The target was an FRG domain-containing protein from bacteria.

Target sequence: MSKHSDNIFCEYTINSWEDCRKLFRSIEKWVFRGQSNSQWSLQTTLERGAKINNSNIRDIPMIERNIIEKFQRRAFHYLEKPPEVENVLEWLSLIQHHGGPTRLLDFSYSYFVALFFSIDQALQESTVFCLNKKLINAKGLETEKWRGLEDEKYFGTRIYCNEKLIEQTSSPLVMLIEPFNIHERLSSQQGLFAIPFEGHQAFEYNLSLTVNRFRKELPISKIIDNHDEDLIELLNQECALLKVNIPKDFHNEIRRELKLMNISSETIYPGIDGFTKSLYGEFDINYRS

Starting minibinder sequence: SYVERFREEAKGLNRKEIYELFKESGNEIRDEVKDPEERRRLQEELEEAYFEAVREWRERLRQ

This is the structural model for those sequences.
Amino acid sequence: MSKHSDNIFCEYTINSWEDCRKLFRSIEKWVFRGQSNSQWSLQTTLERGAKINNSNIRDIPMIERNIIEKFQRRAFHYLEKPPEVENVLEWLSLIQHHGGPTRLLDFSYSYFVALFFSIDQALQESTVFCLNKKLINAKGLETEKWRGLEDEKYFGTRIYCNEKLIEQTSSPLVMLIEPFNIHERLSSQQGLFAIPFEGHQAFEYNLSLTVNRFRKELPISKIIDNHDEDLIELLNQECALLKVNIPKDFHNEIRRELKLMNISSETIYPGIDGFTKSLYGEFDINYRS
Amino acid sequence: SYVERFREEAKGLNRKEIYELFKESGNEIRDEVKDPEERRRLQEELEEAYFEAVREWRERLRQ
Repeated sequence: MSKHSDNIFCEYTINSWEDCRKLFRSIEKWVFRGQSNSQWSLQTTLERGAKINNSNIRDIPMIERNIIEKFQRRAFHYLEKPPEVENVLEWLSLIQHHGGPTRLLDFSYSYFVALFFSIDQALQESTVFCLNKKLINAKGLETEKWRGLEDEKYFGTRIYCNEKLIEQTSSPLVMLIEPFNIHERLSSQQGLFAIPFEGHQAFEYNLSLTVNRFRKELPISKIIDNHDEDLIELLNQECALLKVNIPKDFHNEIRRELKLMNISSETIYPGIDGFTKSLYGEFDINYRS
Repeated sequence: SYVERFREEAKGLNRKEIYELFKESGNEIRDEVKDPEERRRLQEELEEAYFEAVREWRERLRQ
């Protein structure tokens, strides 16, 4: 039974690689996140950790603060140039980079990178989440103005985001922002963060309140089939949230196409570790294209 | 320079005042610097100066 009131995404399942390419080209200025199981929601590692450990949702902001403080105390021994203590966004970026739990979700400007992550270790239907960054930021500003924001010029800047993180305000909002420092991994993945600001609520709750309208009935198949520029413009002006499901039957074809475009574990993961990980491909001699 | 003026004017300000000064200085850069790459570079320098000013304010409180 569909929980229609809980579904904030316009949803589409591709029927071919060609449809996949046409759709993503129509929204190429959006941001993308691949997930290897289409049943997974957009969920932060902090949120997942709390759920697994049966933590009280009201404790999540305190848990995150304790994580940051613990990391800061130990990281000064390992970092040559640690961030300023009050640069919370940068500390969260570092924790995320090293595999720690944060409220950040990684997105990419490249749908090819997102496609790679959606199929890399997938055993079933996978998904690419597509967020219309321009529209989400515009709707987020609109929402914050309704809440009393007076200084519009700084909405969506890194310092604005950082100050909201320090204040721990209970104002549900998602912003898409680049970190202060772009680490090698973020650069190779063309990465940015999606940040939920209501720390004791789910990521998707924050996202739903950032955008207060959802269009489930946009004619995605017509856009793909007809290459209709008016419908593409309507999609980009009216849809903020799109979930693109990728049946397993297409995963091998997509993997081969991505490899021809030099998108693989070797190029996505920096250094010798990425190359070394790619060597497992040598066991599948029938997979090579 | 815009950033050196910010640093000088931020001396002695509390955290809220530093944030307001940061916004004023950022507006000056946005309004007066027309080259997009120079504007971006100056804004990034201003962000670094902001955190330096906040650290200095916090250090004054500990005395």

All structures and changes in binding described here were computed predictions, and none was checked by measurement.

The first mutant, p.Lys23Phe + p.Glu44Arg, was predicted to be helpful relative to the starting design. In binder helix 2, Lys23 had rested against target Asp151 and Tyr154, with a backbone hydrogen bond to the latter. Phe23 lay against target Tyr154, Thr157 and Ile159 instead, a largely nonpolar patch that plausibly suited a ring better than a charged chain. In binder helix 3, Glu44 had only grazed target Arg158. Arg44 hydrogen-bonded to the backbone of target Phe180, although it also brought a positive charge near that of Arg158. Elsewhere, binder Phe22 lost contact with target Tyr154. Because the mutations came together, neither could be credited alone. Both were carried forward, and this mutant became the template, the best design so far and the basis for the next comparison.

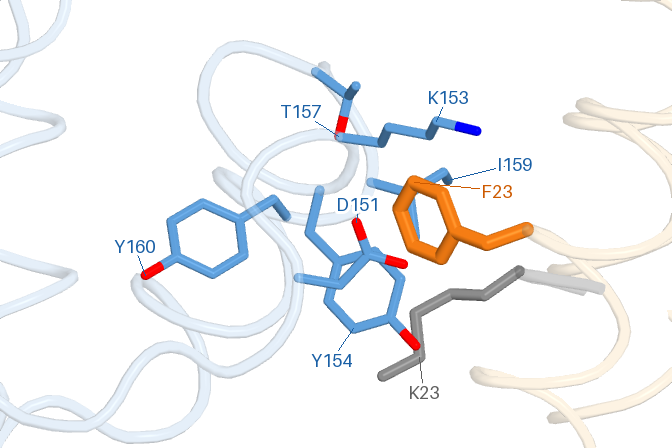
The binder's p.Lys23Phe site with target residues including Asp151, Tyr154, Thr157 and Ile159, with the old side chain in gray, the new one in orange and the target's residues in blue. These views use one predicted model apiece and draw its polar contacts as dashes; the discussion ignores those that don't recur across predictions.

In helix 3, p.Phe51Trp was predicted to be helpful. Binder Phe51 had sat among target Glu84, Glu86, Asn87, Ile159 and Asn162, and Trp51 kept the same neighbours. The larger indole probably covered this partly polar surface more fully. Nearby contacts also shifted: binder Glu47 settled against target Arg158, and binder Arg58 gained a salt bridge to target Glu84 and close contact with Glu86, while binder Arg15 lost its salt bridge to that same Glu86. Trp51 joined the template.

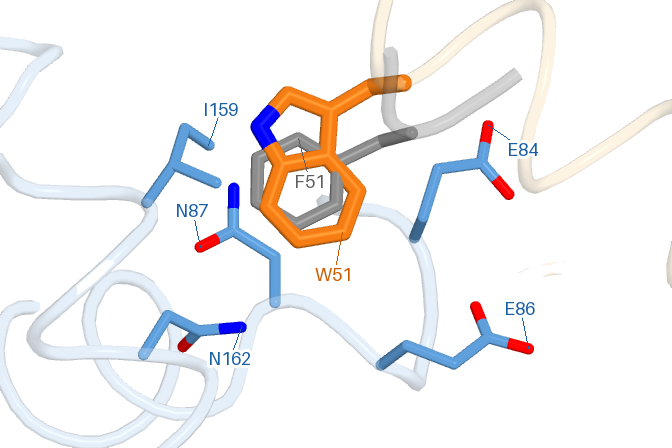
The p.Phe51Trp site among target Glu84, Glu86, Asn87, Ile159 and Asn162.

The mutation p.Arg44Met was predicted to be harmless, leaving the design about level with the template. Like Arg44 before it, Met44 in binder helix 3 leaned on target Phe180. It gave up the hydrogen bond to that residue's backbone, but also removed the positive charge beside target Arg158. The loss and the relief may have cancelled, or neither may have mattered much. The template kept Arg44.

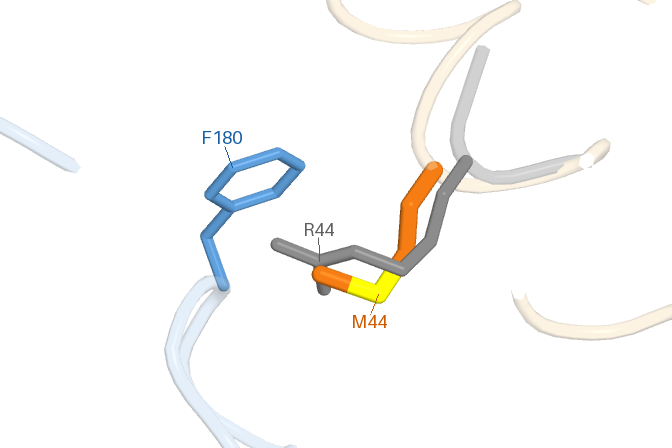
The p.Arg44Met site beside target Phe180.

A charge reversal in helix 3, p.Arg58Glu, was predicted to be very harmful. Binder Arg58 had formed salt bridges with target Glu84 and Glu86 and had lain against Glu86. The mutant could not be placed reliably on the target, so its new contacts were unknown. A likely explanation was that glutamate removed the attraction to this acidic loop and put repulsion in its place. Arg58 was retained.

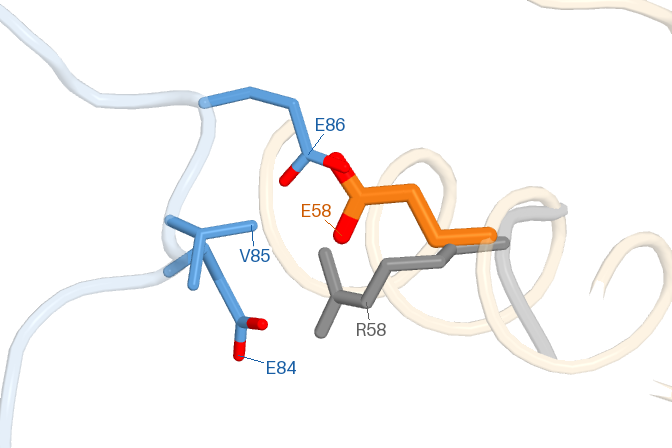
The p.Arg58Glu mutant laid onto the template's pose, near target Glu84, Val85 and Glu86.

Together, p.Phe22Met + p.Arg58Ile were predicted to be strongly harmful. In the template, Phe22 of helix 2 touched target Ile159, and Arg58 of helix 3 paired with target Glu84 and Glu86. No dependable binding arrangement emerged for the mutant. Isoleucine, like glutamate, offered no positive charge to the acidic loop, so lost salt bridges could account for both results at position 58. Removing the ring at position 22 might also have contributed, and the effects could not be separated. Neither mutation was kept.

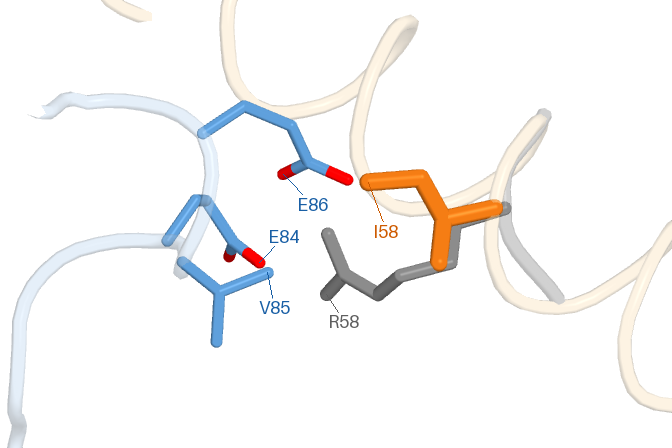
The p.Arg58Ile site, with the mutant superimposed on the template's pose beside target Glu84, Val85 and Glu86.

The helix 3 pair p.Trp51Tyr + p.Ala53Gly was predicted to be harmful. Binder Tyr51 met the same target residues as Trp51 and added hydrogen bonds to target Asn87 and Asn162. Binder position 53 made no consistent contact with the target as either alanine or glycine. Elsewhere, binder Arg15 regained its salt bridge to target Glu86, but binder Phe23 lost contact with target Tyr160, and binder Arg58 lost its salt bridge to target Glu84. The smaller ring could have been responsible, as could glycine's tendency to loosen a helix. The template was unchanged.

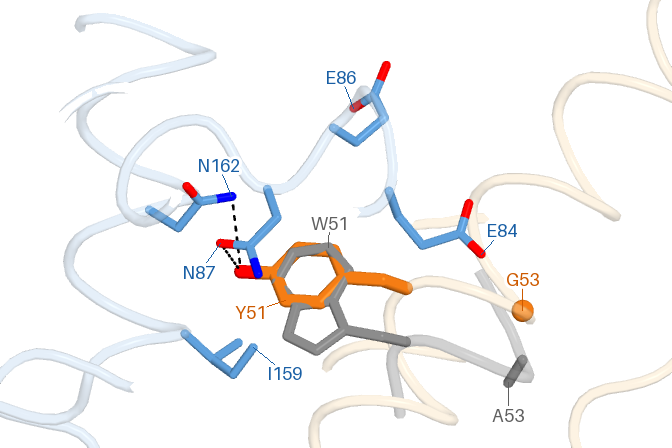
The p.Trp51Tyr + p.Ala53Gly sites with target Glu84, Glu86, Asn87, Ile159 and Asn162.

Shortening an acidic side chain with p.Glu47Asp was predicted to be severely harmful. From binder helix 3, Glu47 had made a salt bridge to target Arg158 while fitting against Arg158, Ile159 and Phe180. The mutant's position on the target was too uncertain to assign contacts to Asp47. Aspartate kept the charge but was one methylene group shorter, which suggested that reach mattered here, both to meet the arginine and to cover the nonpolar surface next to it. Glu47 stayed.

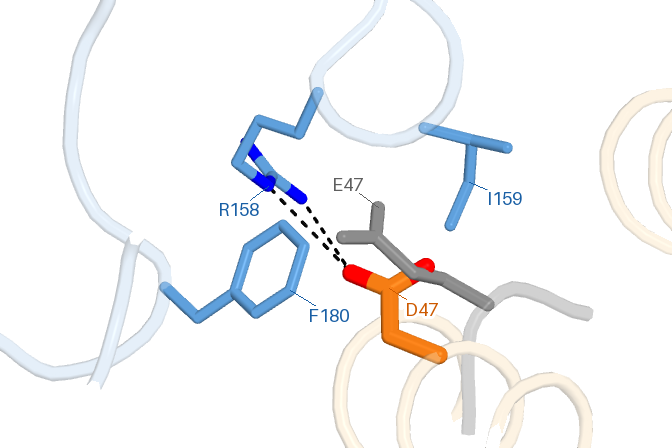
The p.Glu47Asp site with target Arg158, Ile159 and Phe180.

In helix 2, p.Tyr19Arg was predicted to be very harmful. Binder Tyr19 had lain across target Ile159 and Glu163, whereas Arg19 rested on target Tyr154 and formed no salt bridge with Glu163. Binder Phe23 also parted from target Tyr160, and binder Arg30 no longer leaned on target Lys153. Binder Arg44 ceased to sit near the like charge of target Arg158, but any relief was insufficient. The cost probably came from taking an aromatic ring off the hydrophobic Ile159. The mutation was not carried forward.

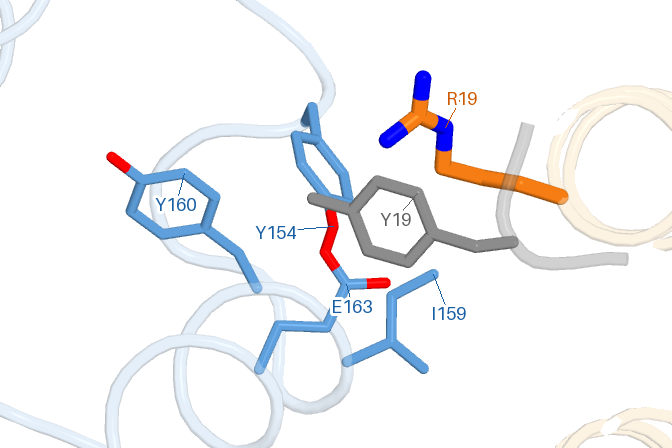
The p.Tyr19Arg site with target Tyr154, Ile159, Tyr160 and Glu163.

On its own, p.Trp51Tyr was predicted to be harmful. As in the double mutant, binder Tyr51 kept the tryptophan's neighbours and hydrogen-bonded to target Asn87 and Asn162, and binder Arg15 paired with target Glu86. Binder Phe23 again lost target Tyr160, while binder Arg58 lost its salt bridge to target Glu84 and its close packing against Glu86. The glycine at position 53 was therefore not needed for a decline. The broad indole surface seemed to be worth more than the added hydrogen bonds, perhaps partly because it supported the neighbouring contacts. Trp51 remained in the template.

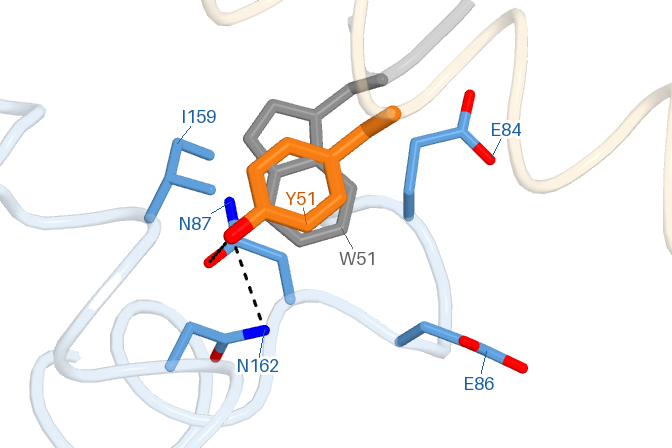
The p.Trp51Tyr site surrounded by target Glu84, Glu86, Asn87, Ile159 and Asn162.

The combination p.Tyr19Leu + p.Asn27Arg, both in helix 2, was predicted to be highly harmful. Where binder Tyr19 had covered target Ile159 and Glu163, Leu19 only brushed Ile159. Binder Asn27 had hydrogen-bonded to target Asp151 and touched target Lys153. Arg27 still touched that lysine, but lost the hydrogen bond and set one positive charge beside another. Binder Arg30 also stopped resting on Lys153. Poor coverage by leucine and repulsion from arginine were both plausible causes, and this mutant could not distinguish them. Both mutations were dropped.

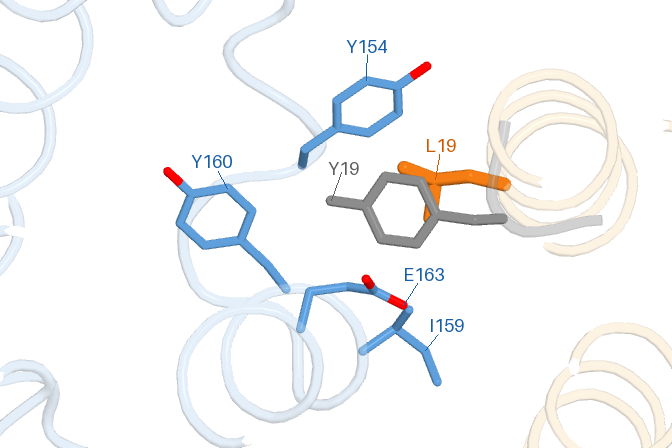
The p.Tyr19Leu site facing target Tyr154, Ile159, Tyr160 and Glu163.

The mutation p.Trp51Gln was predicted to be very harmful. Binder Trp51 had spanned the target loop bearing Glu84, Glu86 and Asn87 and the target helix bearing Ile159 and Asn162. With glutamine there, modelling gave no trustworthy complex. Although an amide could in principle pair with the polar residues around it, the position appeared to need a large, flat ring. That reading also fitted the weaker showing of phenylalanine and tyrosine against tryptophan. The template again kept Trp51.

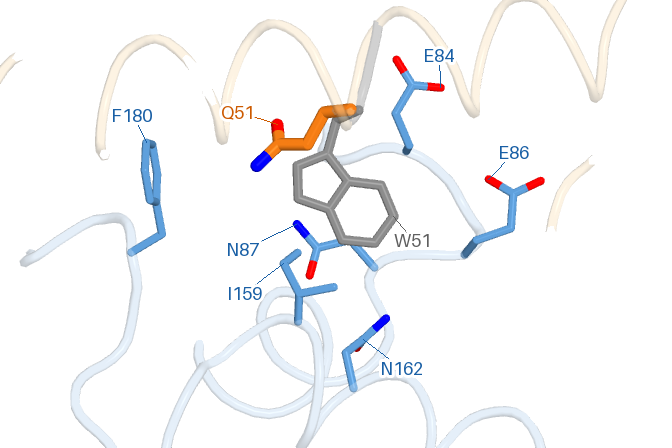
The p.Trp51Gln mutant laid onto the template's pose, with target Glu84, Glu86, Asn87, Ile159, Asn162 and Phe180.

One turn further along helix 3, p.Arg55Asn was predicted to be strongly harmful. Binder Arg55 had lain along target Glu84 and formed a salt bridge with it, while the short, neutral Asn55 hardly reached it. As at position 58, the target's acidic loop seemed to call for a long, positively charged side chain. Arg55 was retained.

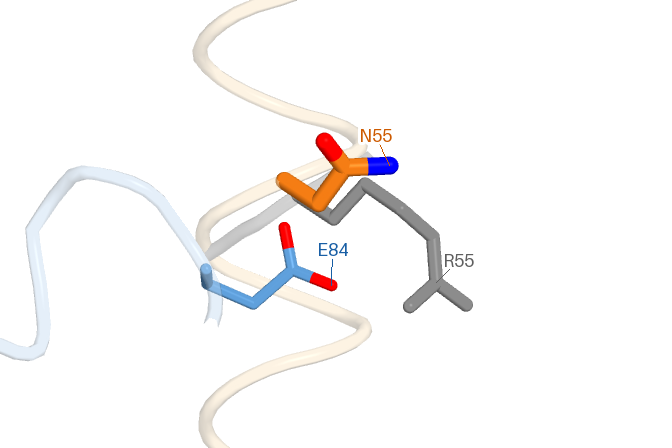
The p.Arg55Asn site next to target Glu84.

Removing a hydroxyl group with p.Tyr19Phe was predicted to be helpful. In binder helix 2, Phe19 preserved the tyrosine's contacts with target Ile159 and Glu163 and also reached target Tyr154 and Tyr160, although binder Phe23 gave up its own contact with Tyr160. Without a hydroxyl that needed water or a hydrogen-bond partner, the ring may have settled more fully among these side chains. A preference for a nonpolar aromatic group also agreed with the arginine mutant and with the leucine-containing double mutant. Phe19 became part of the template.

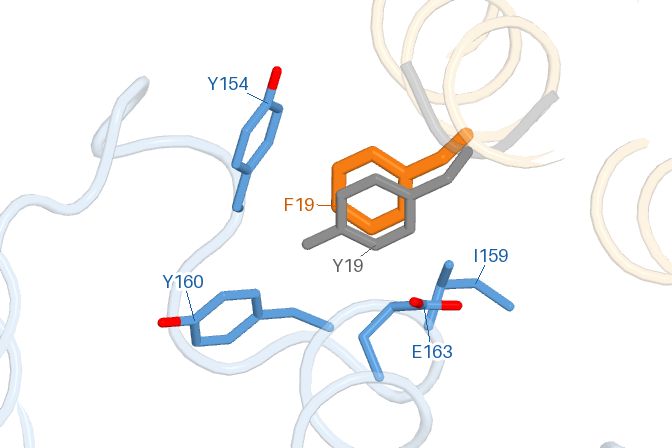
The p.Tyr19Phe site among target Tyr154, Ile159, Tyr160 and Glu163.

The helix 3 mutation p.Arg40Tyr was predicted to be very harmful. Binder Arg40 had made no lasting contact with the target. Tyr40 lay against target Phe180 and hydrogen-bonded to the backbones of Phe180 and Ile182. In addition, binder Phe23 gained contact with target Lys153, and binder Arg30 no longer sat close to that lysine's like charge. These changes looked favourable and did not explain the result. The template kept Arg40.

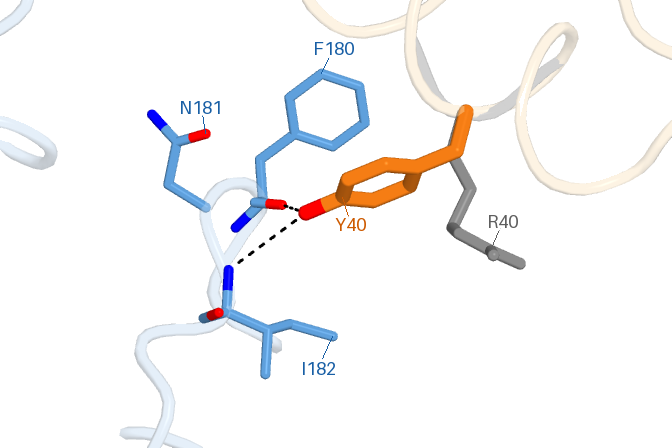
The p.Arg40Tyr site, with the template laid onto the mutant's pose beside target Phe180, Asn181 and Ile182.

Near the end of helix 3, p.Arg62Ala was predicted to be harmless, with essentially no change from the template. Neither Arg62 nor Ala62 of the binder engaged the target consistently, so there was probably little to gain or lose at the interface. The mutation was not adopted.

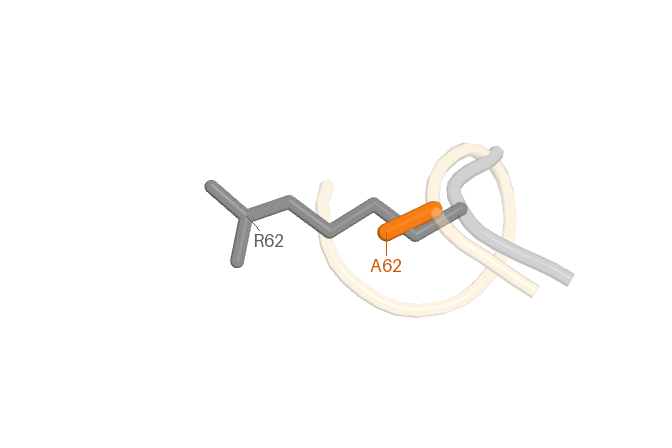
The p.Arg62Ala site, with no target residue near enough to be drawn.

The best design overall carried p.Tyr19Phe + p.Lys23Phe + p.Glu44Arg + p.Phe51Trp. It was predicted to be a large improvement on the starting design, and its interface was modelled with confidence.

Final minibinder sequence: SYVERFREEAKGLNRKEIFELFFESGNEIRDEVKDPEERRRLQRELEEAYWEAVREWRERLRQ

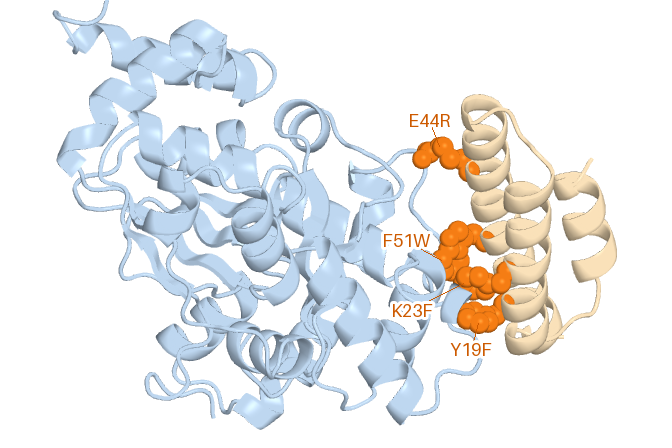
The whole final complex, with the target in pale blue, the binder in pale orange and the side chains that differ from the start as orange spheres.

Taken together, the predictions favoured a binder that surrounded target Ile159 with aromatic rings. Binder Phe19, Phe22 and Phe23 approached it from helix 2, and Tyr50 and Trp51 from helix 3. Position 19 did best with phenylalanine, which also reached target Tyr154 and Tyr160. Position 51 did best with tryptophan, which stretched from Ile159 to the target's acidic loop. Phe23 fitted this pattern but was introduced only alongside Arg44, while Phe22 was never changed alone and Tyr50 was never changed at all.

Around those rings, the predictions favoured long side chains with charges opposite to the target's. Binder Arg55 paired with target Glu84, binder Arg58 with target Glu84 and Glu86, and binder Glu47 with target Arg158. Binder Arg15 also formed a salt bridge with target Glu163, though its contribution was untested. There was more freedom at binder position 44, where arginine and methionine served about equally against target Phe180, and at position 62, which accepted alanine.

The binder changes that the predictions argued against were a smaller or more polar residue in place of Trp51, loss of the ring at position 19, shortening of Glu47, and loss of the arginine at position 55 or 58. Tyrosine at position 40 was also disfavoured, and there, as at position 51, extra hydrogen bonds to the target were not enough to improve predicted binding.